Mutations in a minibinder against CyaY

A tryptophan on a β-strand is the most distinctive residue of this site on CyaY, a bacterial iron-sulfur cluster assembly protein. Around it lie aliphatic side chains, with lysines toward one edge and prolines toward the other.

Target sequence: MNSHALDDSRYHTLADATFARIEQRLDDADLDFEVSGGVLTIEMDDGSKIILNRQPPVHEIWLAAKSGGFHFAWDGERWFSKRESASLDELLHRCIRLQGGPELGAP

Starting binder sequence: SIEEQIEQLEEQIEQIKQLPKIAREALDEGDLELFENLVEQLAEQIPILGERADDVVANFRRERRQ

The predicted pose of the binder on its target:
């Protein structure tokens, strides 16, 4: 109970680390991406896109892809979507694969 | 602090400025599903931005009374 909710500082630390790790995974998989205005846009070979962005006011990370829009909250161990019963890493990988992208290396 | 809250507003406004641009690109490429999902997420962000702006005003008014 006492440390369930993130404070703003912890949120930013966790989110920054998460985005940096994801960017490295994209680089390792030879996927193009750009960051503009705090929005990470992944460019698939077929021209389709997948978008990640931070949502500090609600302490979440949001993902938008062809298959849907998803919200993730920190559950103490990972960014997790209760609606999808899946982590950010799992859903991002699934979205990339559905849009013709490569296997990503282990997180 | 009010300064941190203003910085958060600025960051969120920058994201909001990027999302319609990306949604237009999705529409131009015929990805109607991504377009819809992005516009829906934009619509979800508007109330959140409004709540943050309200909080900044409320905090400023509280500090002026001190």
């Amino acid at each position: 109970m006492n440390s369930h909710a993130l404070d703003d500082s912890r949120y930013h630390t966790l989110a920054d680390a998460t985005f940096a790790r994801i960017e490295q995974r994209l680089d390792d998989a030879d996927l193009d991406f750009e960051v503009s205005g705090g929005v990470l846009t992944i460019e698939m070979d077929d021209g389709s896109k997948i978008i990640l962005n931070r949502q500090p006011p609600v302490h979440e990370i949001w993902l938008a892809a062809k298959s849907g829009g998803f919200h993730f909250a920190w559950d103490g161990e990972r960014w997790f979507s209760k609606r999808e019963s899946a982590s950010l890493d799992e859903l991002l990988h699934r979205c990339i694969r559905l849009q013709g992208g490569p296997e990503l290396g282990a997180p | 602090s009010i300064e941190e809250q203003i910085e958060q507003l600025e960051e969120q406004i920058e994201q909001i400025k990027q999302l319609p641009k990306i949604a237009r690109e999705a529409l131009d490429e015929g990805d109607l599903e991504l377009f819809e999902n992005l516009v829906e997420q934009l619509a979800e962000q508007i109330p959140i931005l409004g709540e943050r702006a309200d909080d900044v005003v409320a905090n400023f008014r509280r500090e002026r009374r001190q």

The binder has 66 residues and meets the site with two helices and their connecting loop. All structures and outcomes here are computed, and none has been tested by experiment. Each design mutates the best design so far, initially the starting sequence, and is compared with it.

1. Due to E25R and N37L, the predicted interaction is severely undermined. In helix 1, R25 pairs with target E34 in place of K49. In helix 2, L37 touches target A64, G68 and G69 but cannot make the asparagine's hydrogen bonds to the A65 and K66 backbone. The binder's salt bridges to target K66 also disappear. Neither mutation is kept.

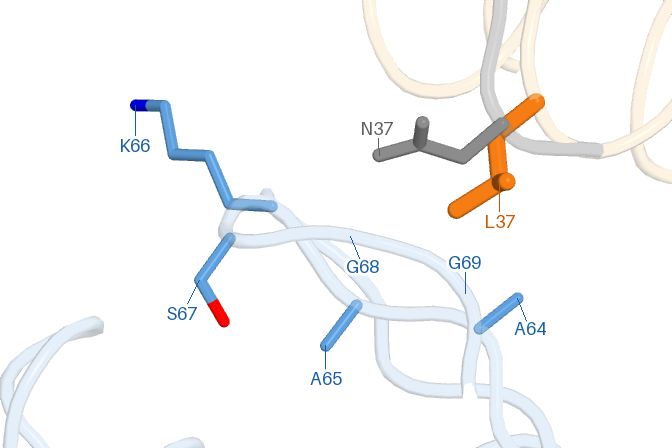
N37L beside target A64 to G69, with the old side chain gray, the new one orange and target residues blue. In every panel, a dashed line is a polar contact in that particular model; the text goes by what most predictions agree on, which may be fewer bonds.

2. Versus the starting design, the E14F variant is probably an equally good binder. Both side chains rest against target G37 from helix 1, and a glycine may offer an aromatic ring little to grip. E14 stays.

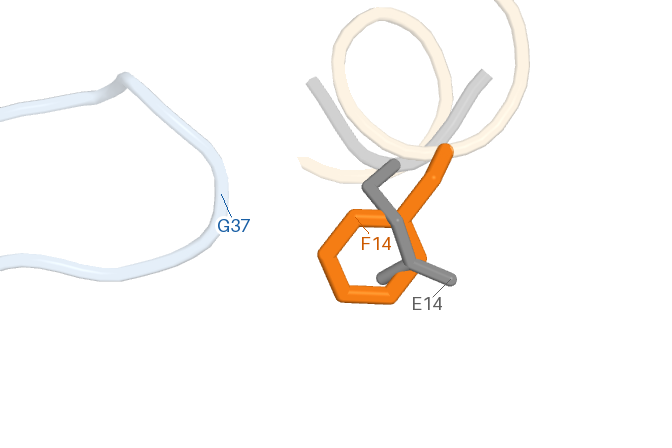
E14F next to target G37.

3. For the Q41N and E44D variant, predicted binding deteriorates. Both helix 2 side chains shorten while still touching the target tryptophan, W62. N41 hydrogen-bonds to target N53 instead of the L63 backbone, and D44 loses the hydrogen bond to target H71. Reduced reach may be responsible, and the pair is dropped.

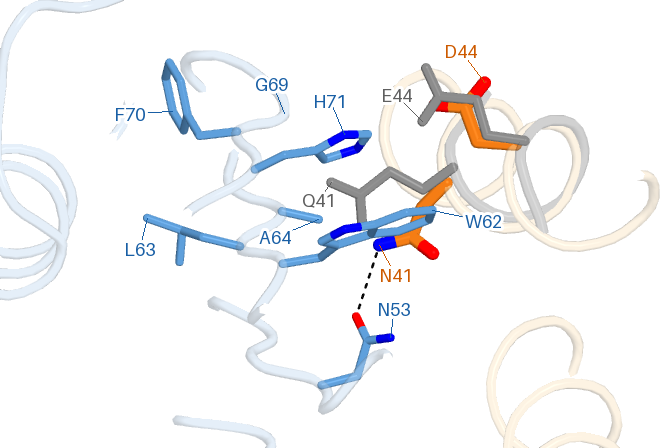
Q41N and E44D near target N53, W62, L63 and H71.

4. Predicted binding, given Q41F, rises. The glutamine touches target W62 and hydrogen-bonds to the L63 backbone, whereas the phenylalanine spreads across W62, L63, A64, G69 and H71. Covering this patch with a flat, nonpolar ring appears to outweigh the lost bond. This becomes the best design so far.

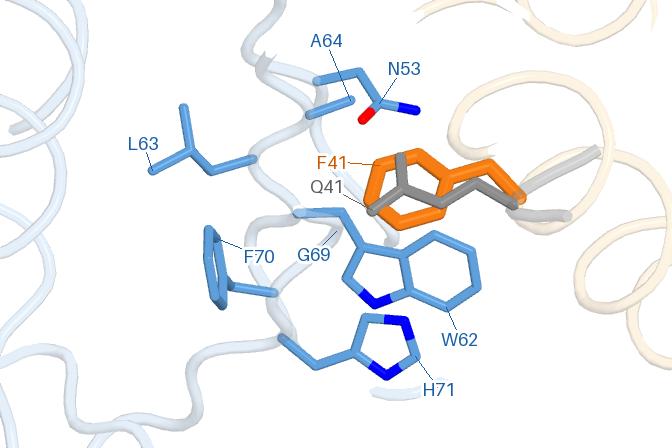
Q41F among target W62, L63, A64, G69 and H71.

5. Due to D31K, the modelled interaction is greatly weakened. D31, in the binder's loop, forms a salt bridge with target K66, while K31 merely lies against target S48. The reversal removes an attraction and puts like charges near each other, which likely explains the loss. D31 is retained.

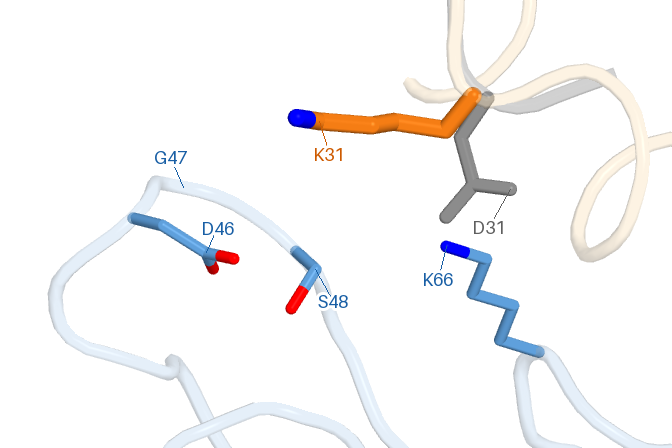
D31K near target S48 and K66.

6. Versus the best design so far, the E29I and D31L variant is probably a much weaker binder. The original acids pair with target K49 and K66, respectively, which aliphatic side chains cannot do. The variant has no reliable modelled placement, so its contacts are unknown. It is discarded.

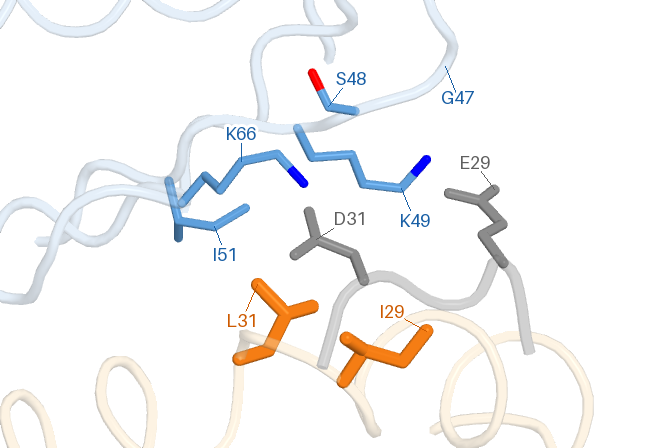
E29I and D31L near target K49 and K66, with the variant laid onto the earlier design's pose.

7. For the E29L and E33K variant, binding probably persists unchanged. L29, at the end of helix 1, gives up the salt bridge to target K49 and only grazes it and G47. K33, in helix 2, lies against target K66 as the glutamate does. These acids seem more dispensable than D31, but neither mutation is adopted.

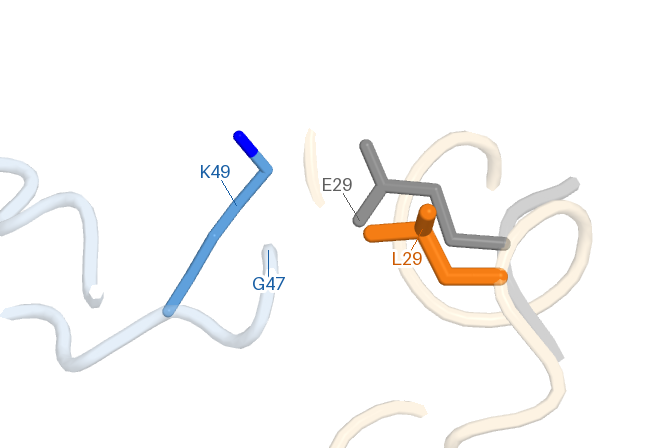
E29L near target G47 and K49.

8. Binding, given Q15I and I22L in helix 1, is predicted to rise. Q15 touches target V39 and N53 and hydrogen-bonds to the R54 backbone, while I15 fits against N53, R54 and P56. L22 preserves contact with target I51. Binder E11 and Q18 gain hydrogen bonds to target H12 and the S36 backbone, respectively. The helix may sit more snugly, though neither mutation can be credited alone. Both are carried forward.

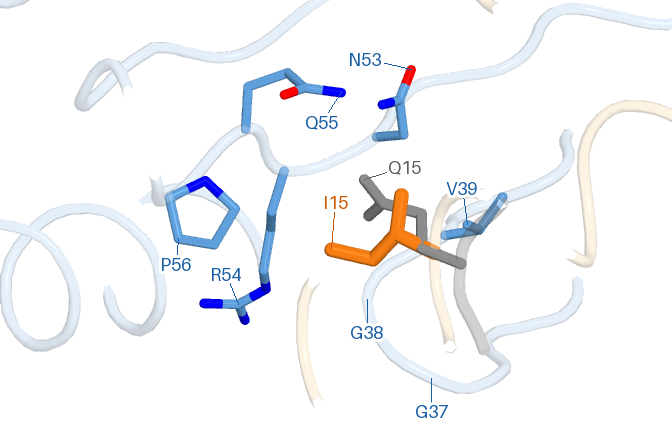
Q15I beside target V39, N53, R54 and P56.

9. Due to L22R and E44Q, the predicted interaction is badly undermined. R22 touches target T41 as well as I51, but brings a positive charge to a nonpolar contact, and the salt bridge from binder E25 to target K49 is lost. Q44 retains the contacts with target W62 and H71. Arginine is thus the likelier cause, although it is not tested alone. Both are dropped.

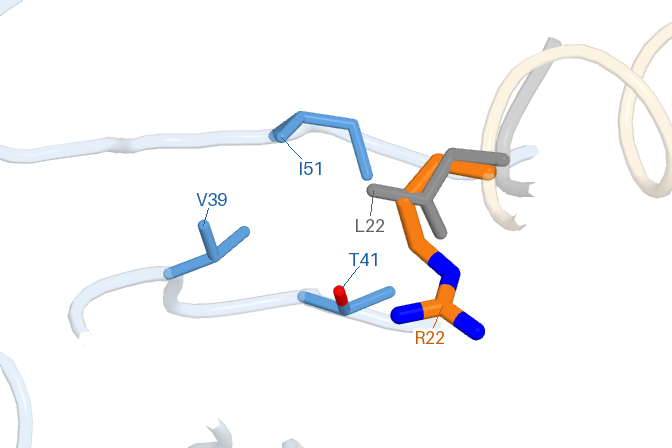
L22R near target V39, T41 and I51.

10. Versus the best design so far, the E25Y and E44A variant is probably far weaker. Y25 leans on target K49 without a salt bridge, and A44 touches target W62 but cannot hydrogen-bond to H71. Binder D31 also loses its pairing with target K66. These polar losses plausibly add up, and the glutamates stay.

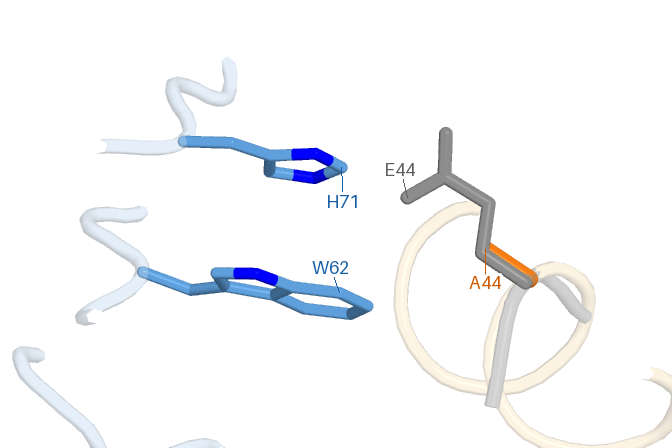
E44A beside target W62 and H71.

11. For the E11S and L38F variant, predicted binding deteriorates sharply. The short S11 loses the glutamate's contacts with target H12 and P56. F38, in helix 2, adds target K49 to the leucine's partners I51 and A64, yet binder Q8 and Q12 lose touch with target D8 and P57. The lost anchor or the bulkier ring may displace helix 1. Neither is kept.

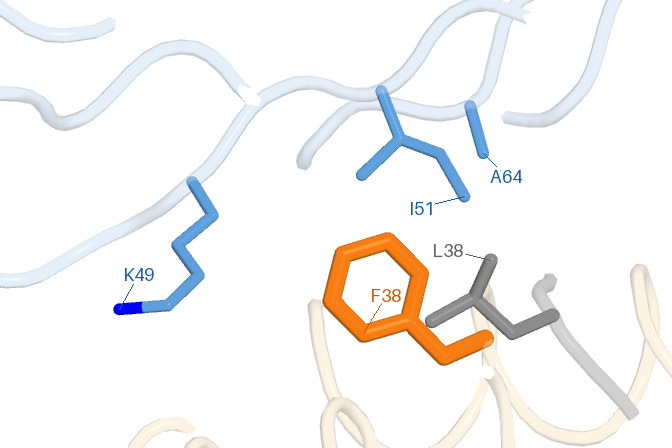
L38F near target K49, I51 and A64.

12. Modelled binding, given Q45M and P47G in helix 2, rises. M45 lies against target Q55 and W62, giving up the glutamine's hydrogen bond to Q55, which now bonds with binder Q12. Binder R52 gains a hydrogen bond to the target P57 backbone. Position 47 has no stable target contact either way. Methionine may suit the tryptophan's nonpolar face, and removing proline may relax the helix, but their effects are not separated. Both are carried forward.

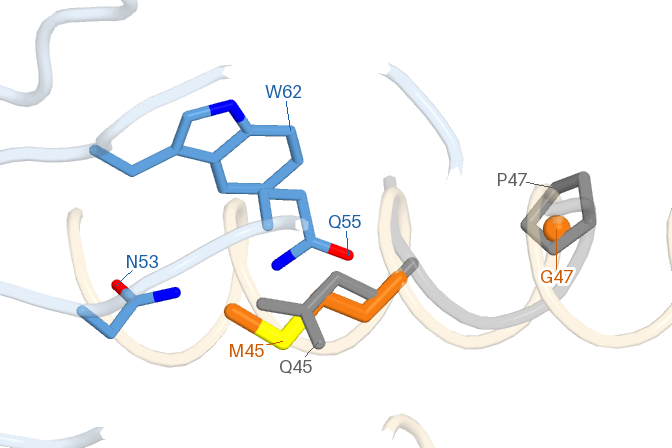
Q45M and P47G, with target N53, Q55 and W62.

13. Due to I15P and I48M, the interaction is predicted to weaken. P15 only brushes target G37, V39 and Q55, abandoning N53, R54 and P56. M48, in helix 2, keeps target V58 and W62 but loses P57. Proline may distort helix 1, consistent with the hydrogen bonds lost by binder Q12 and Q18. Both isoleucines stay.

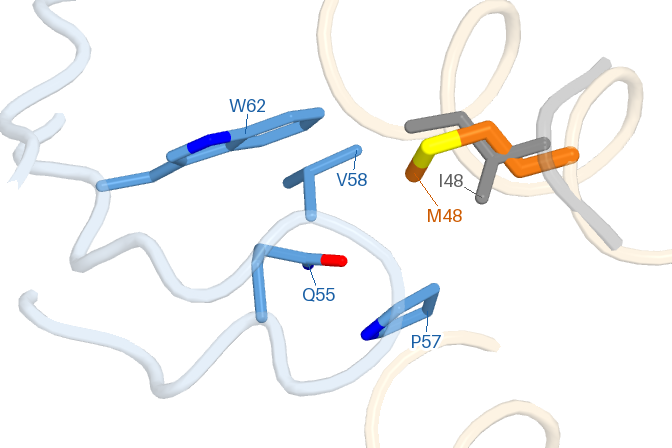
I48M near target Q55, P57, V58 and W62.

14. Versus the best design so far, the E3P variant probably binds equally well. Neither residue makes lasting contact with the target, and proline is often tolerated in a helix's first turn. It is not adopted.

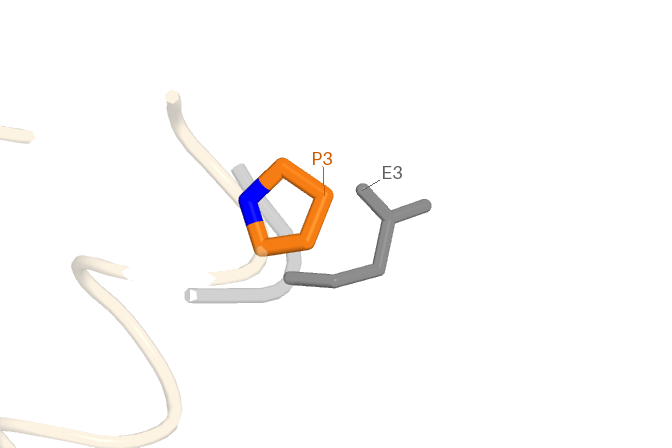
E3P, with no target residue close enough to be drawn.

15. For the Q5E and N37H variant, predicted binding holds steady. Position 5, in helix 1, stays clear of the target. H37 retains contact with target G68 but loses the hydrogen bond to the A65 backbone, apparently at little cost. The best design so far stands.

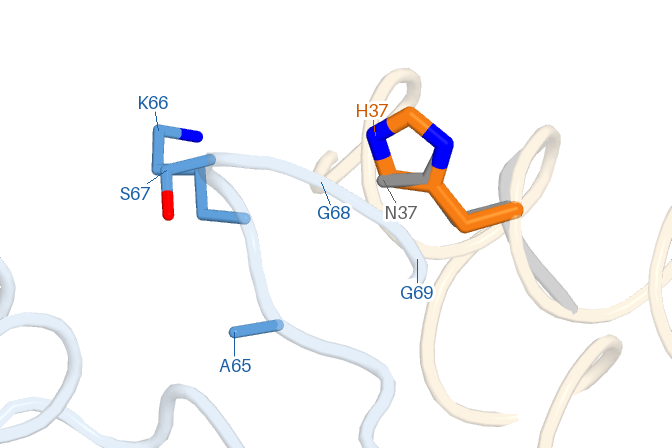
N37H beside target A65 to G69.

16. Predicted binding, given F41N and I48L, drops. N41 touches only target W62, leaving the rest of the ring's patch without a contact or hydrogen bond from this position. L48 keeps target P57, V58 and W62 and adds Q55, which loses its bond to binder Q12. The uncompensated loss at position 41 may be the cause. The pair is discarded.

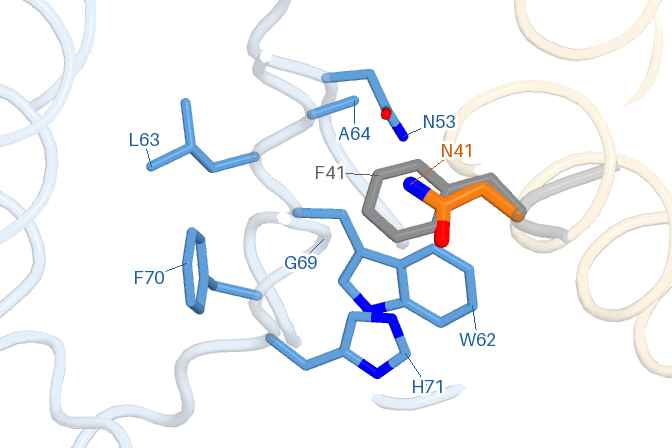
F41N near target W62, L63, A64, G69 and H71.

17. With S1P and N37H, the modelled interaction is undisturbed. The binder's first residue has no stable target contact in either form. H37 again forgoes the bond to the target A65 backbone and lies against G68 and G69, suggesting that this bond is dispensable. Neither mutation is kept.

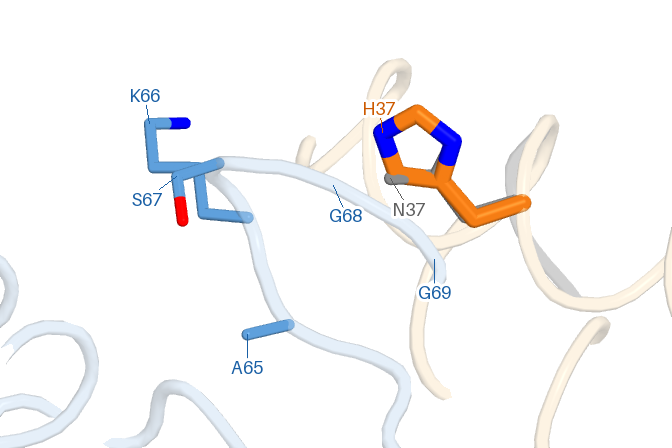
N37H near target A65, G68 and G69.

18. Versus the best design so far, the E14R and A58E variant is probably an equally good binder. R14 gives up a marginal contact with target G37, and position 58, in helix 2, stays off the interface. Their charges seem to matter little, and neither is adopted.

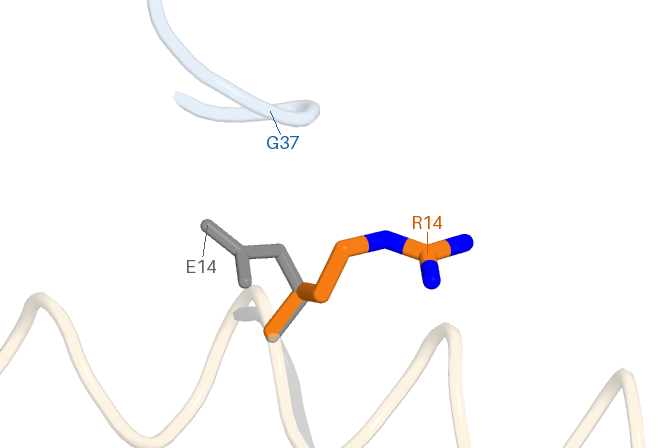
E14R near target G37.

19. For the E14Y and F41N variant, binding probably stays level. Y14 rests against target G37. N41 again covers less than phenylalanine, but here it hydrogen-bonds to target H71 and the L63 backbone while touching W62, and binder N37 regains its bond to the target K66 backbone. These bonds may offset the missing ring, although Y14 could also contribute. The pair is not carried forward.

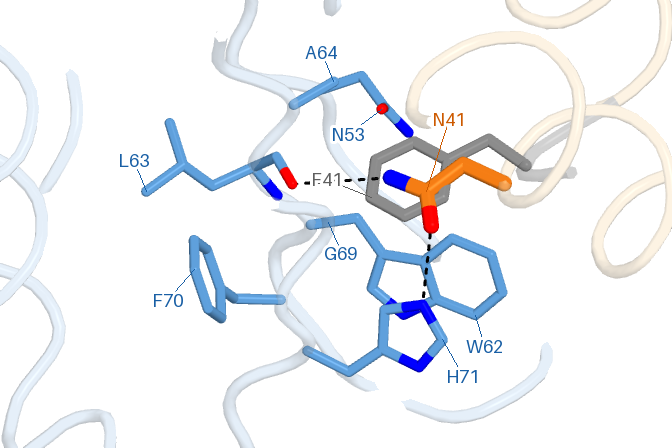
F41N beside target W62, L63 and H71.

The best design overall is design 12, which carries Q15I, I22L, Q41F, Q45M and P47G. Its interface is modelled with confidence, and it is predicted to bind far better than the starting design.

Final binder sequence: SIEEQIEQLEEQIEIIKQLPKLAREALDEGDLELFENLVEFLAEMIGILGERADDVVANFRRERRQ

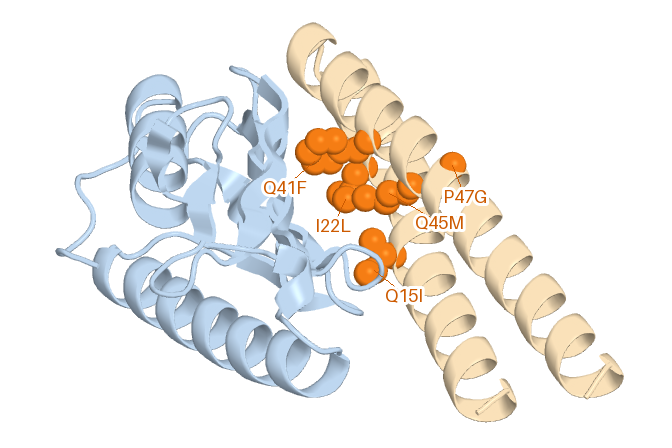
The final complex, with the target pale blue, the binder pale orange and the side chains that differ from the start as orange spheres.

The predictions favor a nonpolar center with polar anchors around it. Over target W62, they favor phenylalanine at binder position 41, flanked by M45 and I48, with asparagine matching it only in a design where it forms hydrogen bonds. Aliphatic side chains suit position 15, beside target P56, and positions 22, 34 and 38, around target I51. At the edges, the predictions favor an acid at 31 for target K66 and, less certainly, an acid at 25 for target K49 and long hydrogen-bonding side chains at 11 and 44 for target H12 and H71.

The clearest mutation to avoid is a charge reversal at binder position 31. Proline at 15, arginine at 22, leucine at 37, phenylalanine at 38 and shorter residues at 11 or 44 also appear disfavored, though each is seen only alongside another mutation. Binder positions 1, 3, 5, 14, 29, 33 and 58 accept some substitutions with little predicted effect.